# Swapping residues in a nanobody against a type VII secretion effector

The target was a type VII secretion effector of the SACOL2603 family, or possibly one domain of it.

Target sequence: MDHEAARAEETRAMERVLNATKQVQTAFAALQSQFPPAGSGRPSQMALQTFDAALQELEDAQAEFDSMLNDLLDGNR

Starting nanobody: QVQLVESGGGLVQPGGSLRLSCAASGFTSRVILLNWVRQPPGKGLEWVSDILVDFGLKTYVDSVEGRFTIIRDNDKKMVYLQMTSLKTEDTAVYYCAKDGGSDDPLDLDHEGQGTQVTVSS

Predicted structure:
């Protein structure tokens, strides 16, 4: 893998983590708005499922980033 | 496998306090809406409170607002219902239960056997 391709992979992995973090923040804000004082405290299944999916994507993005860092530190591209 | 076990019920006088415990295990999802519901003698289930476990969002039915508090202890995988200023109308069997996947707060899944709370002079 050449250096330009390796940098692109690093950038993509980092961007995935940043985007997943933003999605978690957005999904949590939506859930929070369904609890007092703004909401009834009976969150919709859609909001619960969206938050769960965002947390899963963040976990997956972090695992990809950690794997990429381990390869870099071990001298594997 | 999901397991929920309630404990901590008992007989107390009006104005007294009691803390119920819910031991929760076997959950595979990180987003869990856990509920306290109760069944007064000869009546149907009443929803009392919920918590989005580990994320701290909580709601209480109006009749217990300010008297009951849900507390999460992540280290022991426990959820508590701290009850104060108890009234005779709080007499019921109390259950902790996982959300059942619908928007109906009484459509619950994986509830335990319940714990009896009796508020009487």
């Amino acid at each position: 893998m050449d250096h330009e391709a390796a940098r692109a992979e690093e950038t993509r992995a980092m961007e995935r983590v940043l985007n997943a973090t933003k999605q978690v923040q957005t999904a949590f804000a939506a859930l929070q708005s369904q609890f007092p004082p703004a909401g009834s405290g009976r969150p919709s299944q859609m909001a619960l499922q969206t938050f769960d999916a965002a947390l899963q994507e963040l976990e997956d993005a972090q695992a990809e980033f950690d794997s990429m860092l381990n390869d870099l530190l071990d001298g594997n591209r | 496998q999901v397991q929920l076990v309630e404990s901590g019920g008992g007989l107390v006088q009006p104005g007294g306090s009691l803390r119920l415990s819910c031991a929760a295990s076997g959950f595979t999802s990180r987003v869990i809406l856990l509920n306290w519901v109760r069944q007064p003698p000869g009546k149907g289930l009443e929803w009392v409170s919920d918590i989005l476990v580990d994320f701290g969002l909580k709601t209480y039915v109006d009749s217990v607002e300010g008297r009951f508090t849900i507390i999460r202890d992540n280290d022991k995988k426990m959820v508590y219902l701290q009850m104060t200023s108890l009234k005779t109308e709080d007499t019921a069997v109390y259950y902790c239960a996982k959300d059942g996947g619908s928007d109906d707060p009484l459509d619950l899944d994986h509830e335990g056997q319940g714990t009896q709370v009796t508020v009487s002079s």

All structures and binding effects here were computed rather than measured, and may be mistaken. Residues are numbered sequentially along each chain, not by an antibody convention.

The starting design sat across the target's helices and the loop joining them. Binder Val31, Leu52, Phe55 and Leu57 covered a hydrophobic patch formed by target Phe28, Leu31, Phe35, Phe51 and Leu55. Binder Leu33, Trp47, Thr59 and Pro105 lay against the target loop at Pro36, Gly41, Arg42 and Pro43. Polar links ran from binder Arg30 to target Gln56 and Glu59, and from binder Asp99 and Asp103 to target Gln45. This design was the first baseline, meaning the best design so far, on which each mutant was built.

## Mutant 1

The binder bearing serine 102 to aspartate and aspartate 103 to glycine was predicted to stick to the target about as well as the baseline. Position 102 only grazed target Gln45, before and after. Gly103 gave up the aspartate's hydrogen bond to the backbone of that glutamine, which suggested the bond was dispensable. Neither swap was kept.

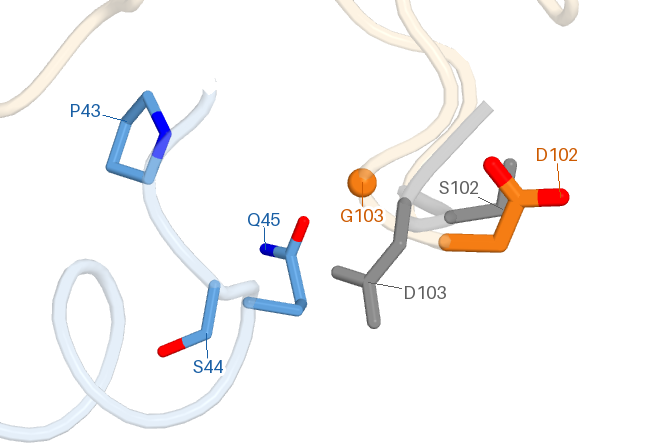
Serine 102 to aspartate and aspartate 103 to glycine beside target Pro43, Ser44 and Gln45, with old side chains gray, new ones orange and target residues blue. The close-ups each come from a single predicted structure, whose polar contacts are dashed; the text counts only contacts that most of the models share.

## Mutant 2

The mutant with valine 31 to arginine and threonine 59 to tryptophan honestly looked like a step backward in the prediction. Binder Arg31 formed salt bridges with target Asp52 and Glu59 but lost the valine's contact with target Phe51, while binder Arg30 came off target Leu55. Binder Trp59 left target Pro36 and reached Arg42 and Pro43. The new charge pairs may not have repaid the lost hydrophobic packing, and the baseline stayed.

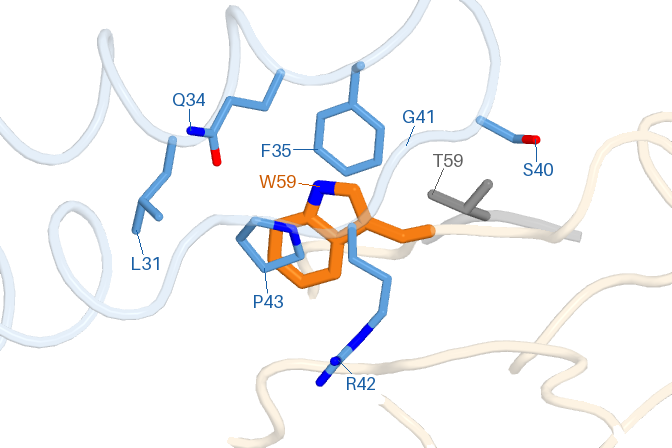
Threonine 59 to tryptophan near target Phe35, Gly41, Arg42 and Pro43.

## Mutant 3

Within the binder, changing phenylalanine 55 to valine and lysine 58 to leucine sharply decreased predicted affinity. The phenylalanine had spanned target Phe28, Phe51 and Leu55, whereas the shorter valine reached only the first two. Binder position 58 remained marginal to the interface, so losing the aromatic ring seemed the likelier cause. Both swaps were dropped.

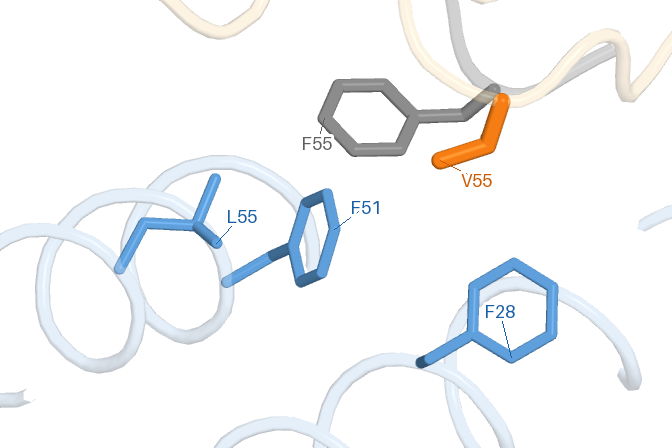
Phenylalanine 55 to valine among target Phe28, Phe51 and Leu55.

## Mutant 4

Once glycine 101 to arginine and proline 105 to alanine were introduced, the modelled interaction persisted essentially unaltered. Binder Gly101 had skimmed target Gln45, and the arginine found no lasting partner. Binder Ala105 rested on target Arg42 as the proline had, so the ring appeared unnecessary, and binder Asp103 added packing against target Gln45. The baseline was retained.

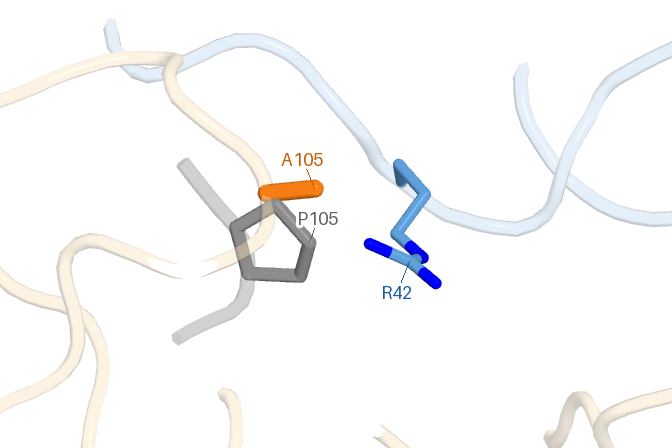
Proline 105 to alanine next to target Arg42.

## Mutant 5

The variant with aspartate 50 to isoleucine, phenylalanine 55 to leucine and proline 105 to alanine lost much of its predicted affinity and was discarded. It could not be placed reliably on the target, leaving no new contacts to read. Since the alanine had been tolerated in mutant 4, suspicion fell on the other two swaps.

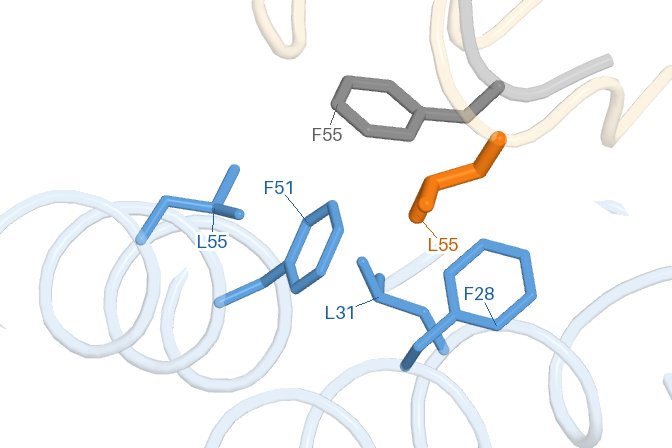
Phenylalanine 55 to leucine, overlaid on the baseline pose, with target Phe28, Leu31, Phe51 and Leu55.

## Mutant 6

The binder bearing valine 31 to lysine and threonine 59 to phenylalanine was predicted to stick far worse than the baseline, which stood. No dependable binding arrangement emerged. Like mutant 2, it put a charge where valine had met target Phe51 and an aromatic ring where threonine had met the target loop. Either could have been responsible.

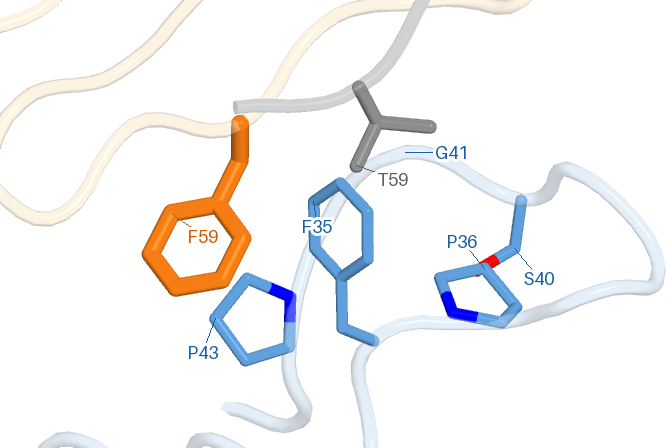
Threonine 59 to phenylalanine with target Phe35, Pro36, Gly41 and Pro43.

## Mutant 7

The mutant with serine 29 to arginine and arginine 30 to leucine looked like a wash in the prediction and was not kept. Binder position 29 stayed peripheral. Binder Leu30 kept contact with target Leu55 but lost the arginine's hydrogen bond to Gln56 and salt bridge to Glu59. In possible compensation, the binder backbone at positions 30 and 31 hydrogen-bonded to target Asp52, and binder Leu33 reached target Leu48.

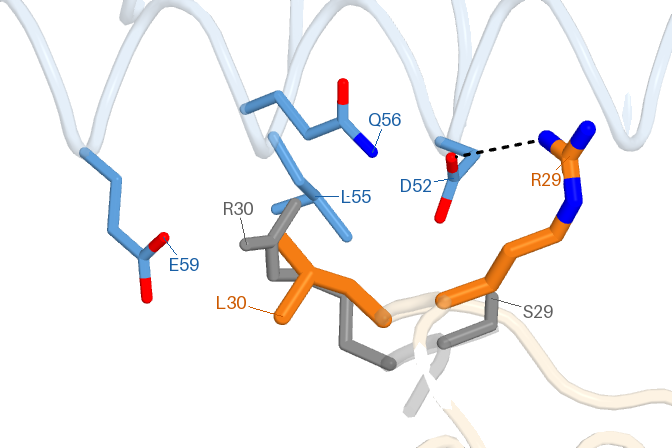
Serine 29 to arginine and arginine 30 to leucine beside target Asp52, Leu55, Gln56 and Glu59.

## Mutant 8

Within the binder, changing arginine 30 to tryptophan, phenylalanine 55 to valine and glycine 101 to leucine greatly decreased computed affinity. The pose was too uncertain to explain why, although the result echoed mutant 3, which removed the same ring from the hydrophobic patch. None of the swaps went forward.

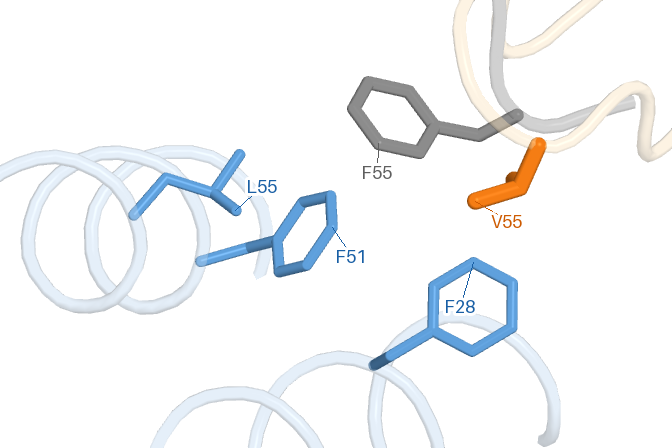
Phenylalanine 55 to valine, overlaid on the baseline pose, with target Phe28, Phe51 and Leu55.

## Mutant 9

Once aspartate 50 to threonine and glycine 101 to threonine were introduced, the predicted interaction weakened. The nanobody also sat differently. Its position 50 moved from the fringe of the target loop to brush target Met46 and Thr50, while the backbone of binder Thr101 hydrogen-bonded to target Ser40. Binder Asp50 may have supported the original pose despite its light contacts. The baseline held.

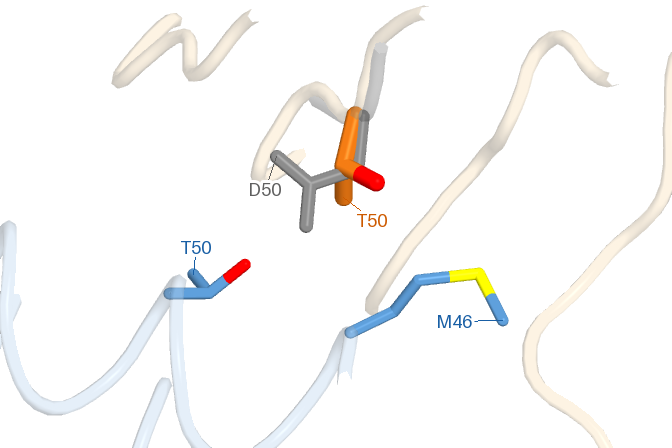
Aspartate 50 to threonine near target Met46 and Thr50, with the old binder overlaid on the new pose.

## Mutant 10

The variant with aspartate 50 to glutamine and phenylalanine 55 to leucine lost a great deal of predicted affinity and was set aside. As in mutant 5, which also altered both positions, no trustworthy pose was found. Leucine may be a poor substitute for a flat ring between two target phenylalanines, but its effect could not be separated from the loss of the aspartate.

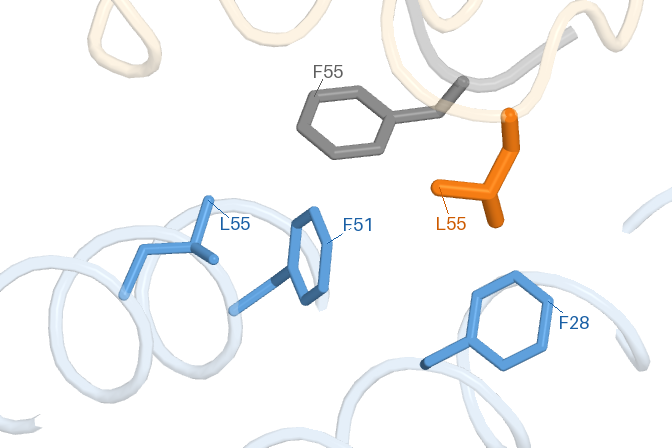
Phenylalanine 55 to leucine with target Phe28, Phe51 and Leu55.

## Mutant 11

The binder bearing glycine 101 to proline and serine 102 to arginine was expected to stick about as well as the baseline, which remained in place. Both positions made only glancing contact with target Gln45, before and after, which probably left room for such different side chains.

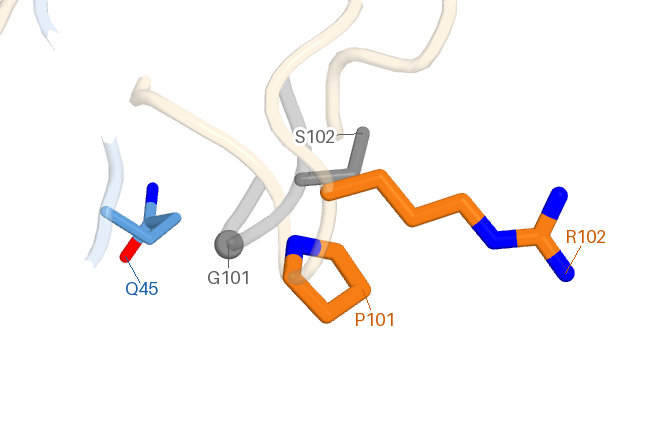
Glycine 101 to proline and serine 102 to arginine near target Gln45.

## Mutant 12

The mutant with valine 31 to leucine and leucine 33 to tyrosine looked like a large step backward in the prediction and was dropped. Binder Val31 had rested against target Phe51 and Asp52, and binder Leu33 against target Pro43. Enlarging both might have crowded the interface, but there was no reliable structure to confirm it.

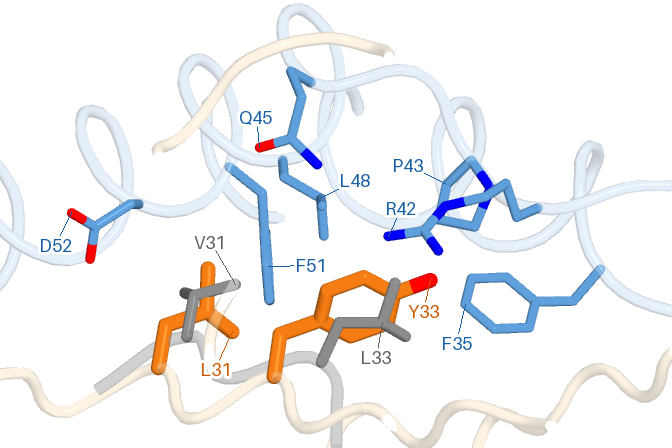
Valine 31 to leucine and leucine 33 to tyrosine with target Pro43, Leu48, Phe51 and Asp52.

## Mutant 13

Within the binder, changing leucine 33 to tyrosine and threonine 59 to arginine decreased predicted affinity. The tyrosine added contact with target Leu48, the arginine hydrogen-bonded to the backbone of target Gly41, and backbone bonds appeared elsewhere. However, binder Arg59 lay close to target Arg42, and repulsion between their positive charges plausibly outweighed the gains. Neither swap was retained.

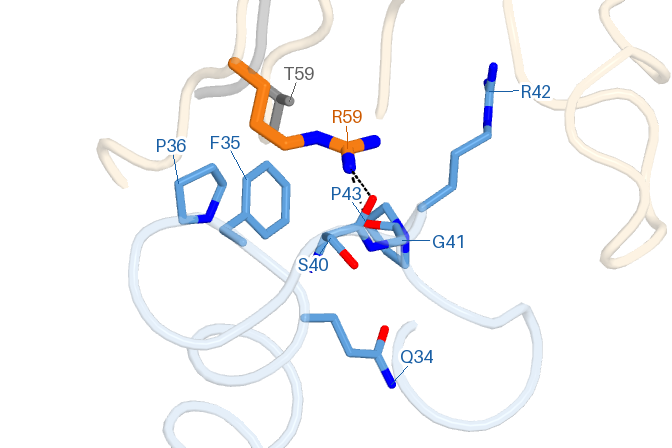
Threonine 59 to arginine beside target Pro36, Gly41 and Arg42.

## Mutant 14

Once arginine 30 to leucine, leucine 52 to valine and serine 102 to asparagine were introduced, the predicted interaction strengthened. Binder Leu30 lay against target Leu55 and Gln56, and mutant 7's backbone bonds to target Asp52 and contact with target Leu48 returned. Binder Val52 kept target Leu31 and added Phe35. Binder Asn102 stayed marginal, while its neighbor Asp103 settled against target Ser44.

Because Leu30 had brought no net gain in mutant 7, a better hydrophobic fit by the compact valine was a plausible contributor, though it was never tested alone. All three swaps entered the new baseline.

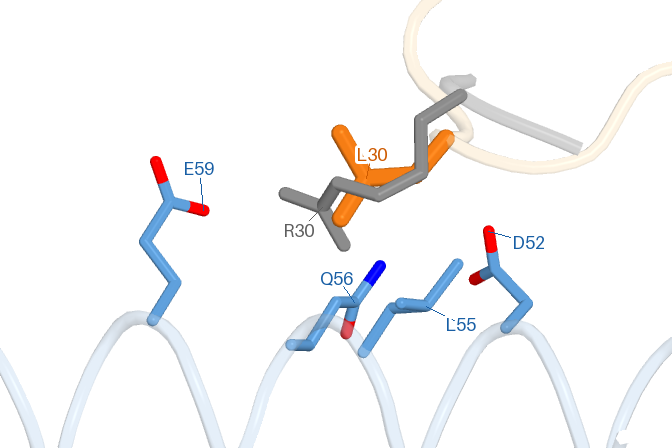
Arginine 30 to leucine alongside target Asp52, Leu55, Gln56 and Glu59.

## Mutant 15

The variant with threonine 59 to alanine and aspartate 99 to serine gained predicted affinity over that new baseline. Binder Ala59 kept target Pro36 and Gly41 and added Phe35, perhaps because a methyl group let the loop nestle closer. Binder Ser99 lost the aspartate's hydrogen bond to target Gln45 and made no stable contact. The contacts pointed toward the alanine, without excluding a benefit from removing the charge. Both swaps were carried forward.

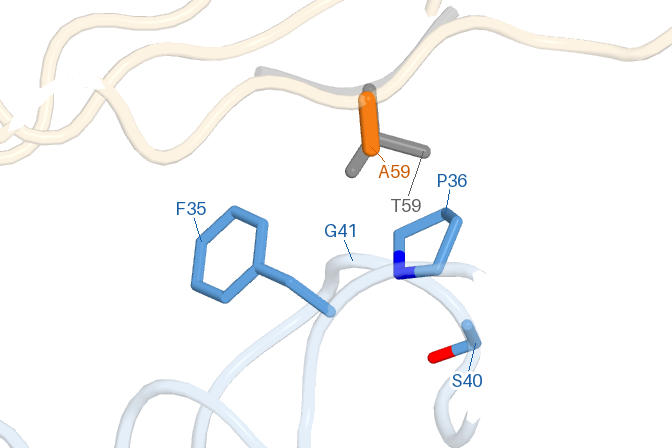
Threonine 59 to alanine near target Phe35, Pro36, Ser40 and Gly41.

## Mutant 16

The binder bearing valine 52 to isoleucine and leucine 57 to lysine was predicted to stick far worse than the baseline and was discarded. Its placement was unresolved. Binder Leu57 had nested among target Phe28, Leu31, Gln32 and Phe35, where burying a charge would probably be costly, although the larger residue at binder position 52 could also have interfered.

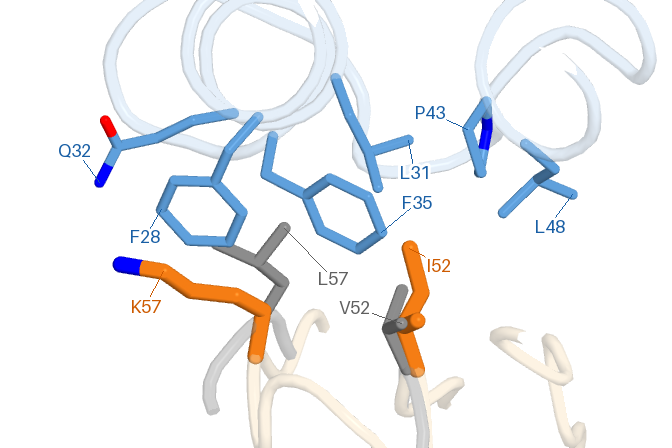
Valine 52 to isoleucine and leucine 57 to lysine, overlaid on the baseline pose, with target Phe28, Leu31, Gln32 and Phe35.

## The final design and what the target wants

Mutant 15 was the best overall, with a confidently modelled interface and far better predicted binding than the start. Its new residues were Leu30, Val52, Ala59, Ser99 and Asn102.

Final sequence: QVQLVESGGGLVQPGGSLRLSCAASGFTSLVILLNWVRQPPGKGLEWVSDIVVDFGLKAYVDSVEGRFTIIRDNDKKMVYLQMTSLKTEDTAVYYCAKSGGNDDPLDLDHEGQGTQVTVSS

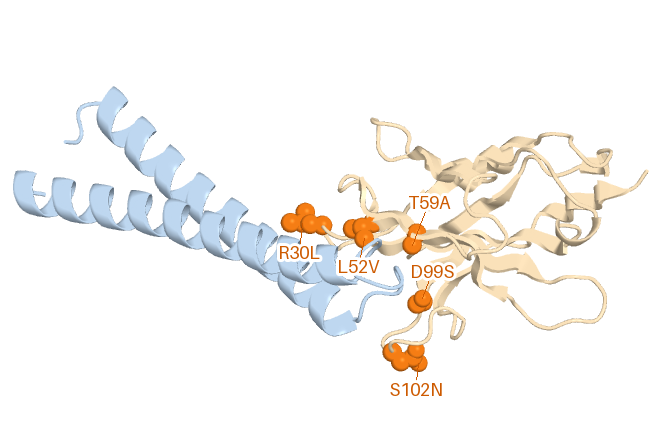
The whole final complex, with the target pale blue, the binder pale orange and side chains that differ from the start as orange spheres.

The predictions favored close hydrophobic coverage of the target's helices. That meant an aromatic ring at binder position 55 against target Phe51 and Leu55, leucine at 57 and valine at 52 against target Leu31 and Phe35, and valine at 31 against target Phe51. Leucine suited binder position 30, where backbone bonds from 30 and 31 to target Asp52 appeared to make the salt bridge unnecessary.

Along the target loop, they favored a small side chain at binder position 59, with binder Leu33 on target Pro43 and binder Trp47, which was never varied, on target Arg42. Binder positions 99, 101 to 103 and 105 each tolerated at least one replacement.

The predictions argued against shrinking binder Phe55, replacing Asp50, putting positive charge at 31, 57 or 59, and adding bulk at 31, 33 or 59. Every mutant combined swaps, so these preferences for single positions remained inferences.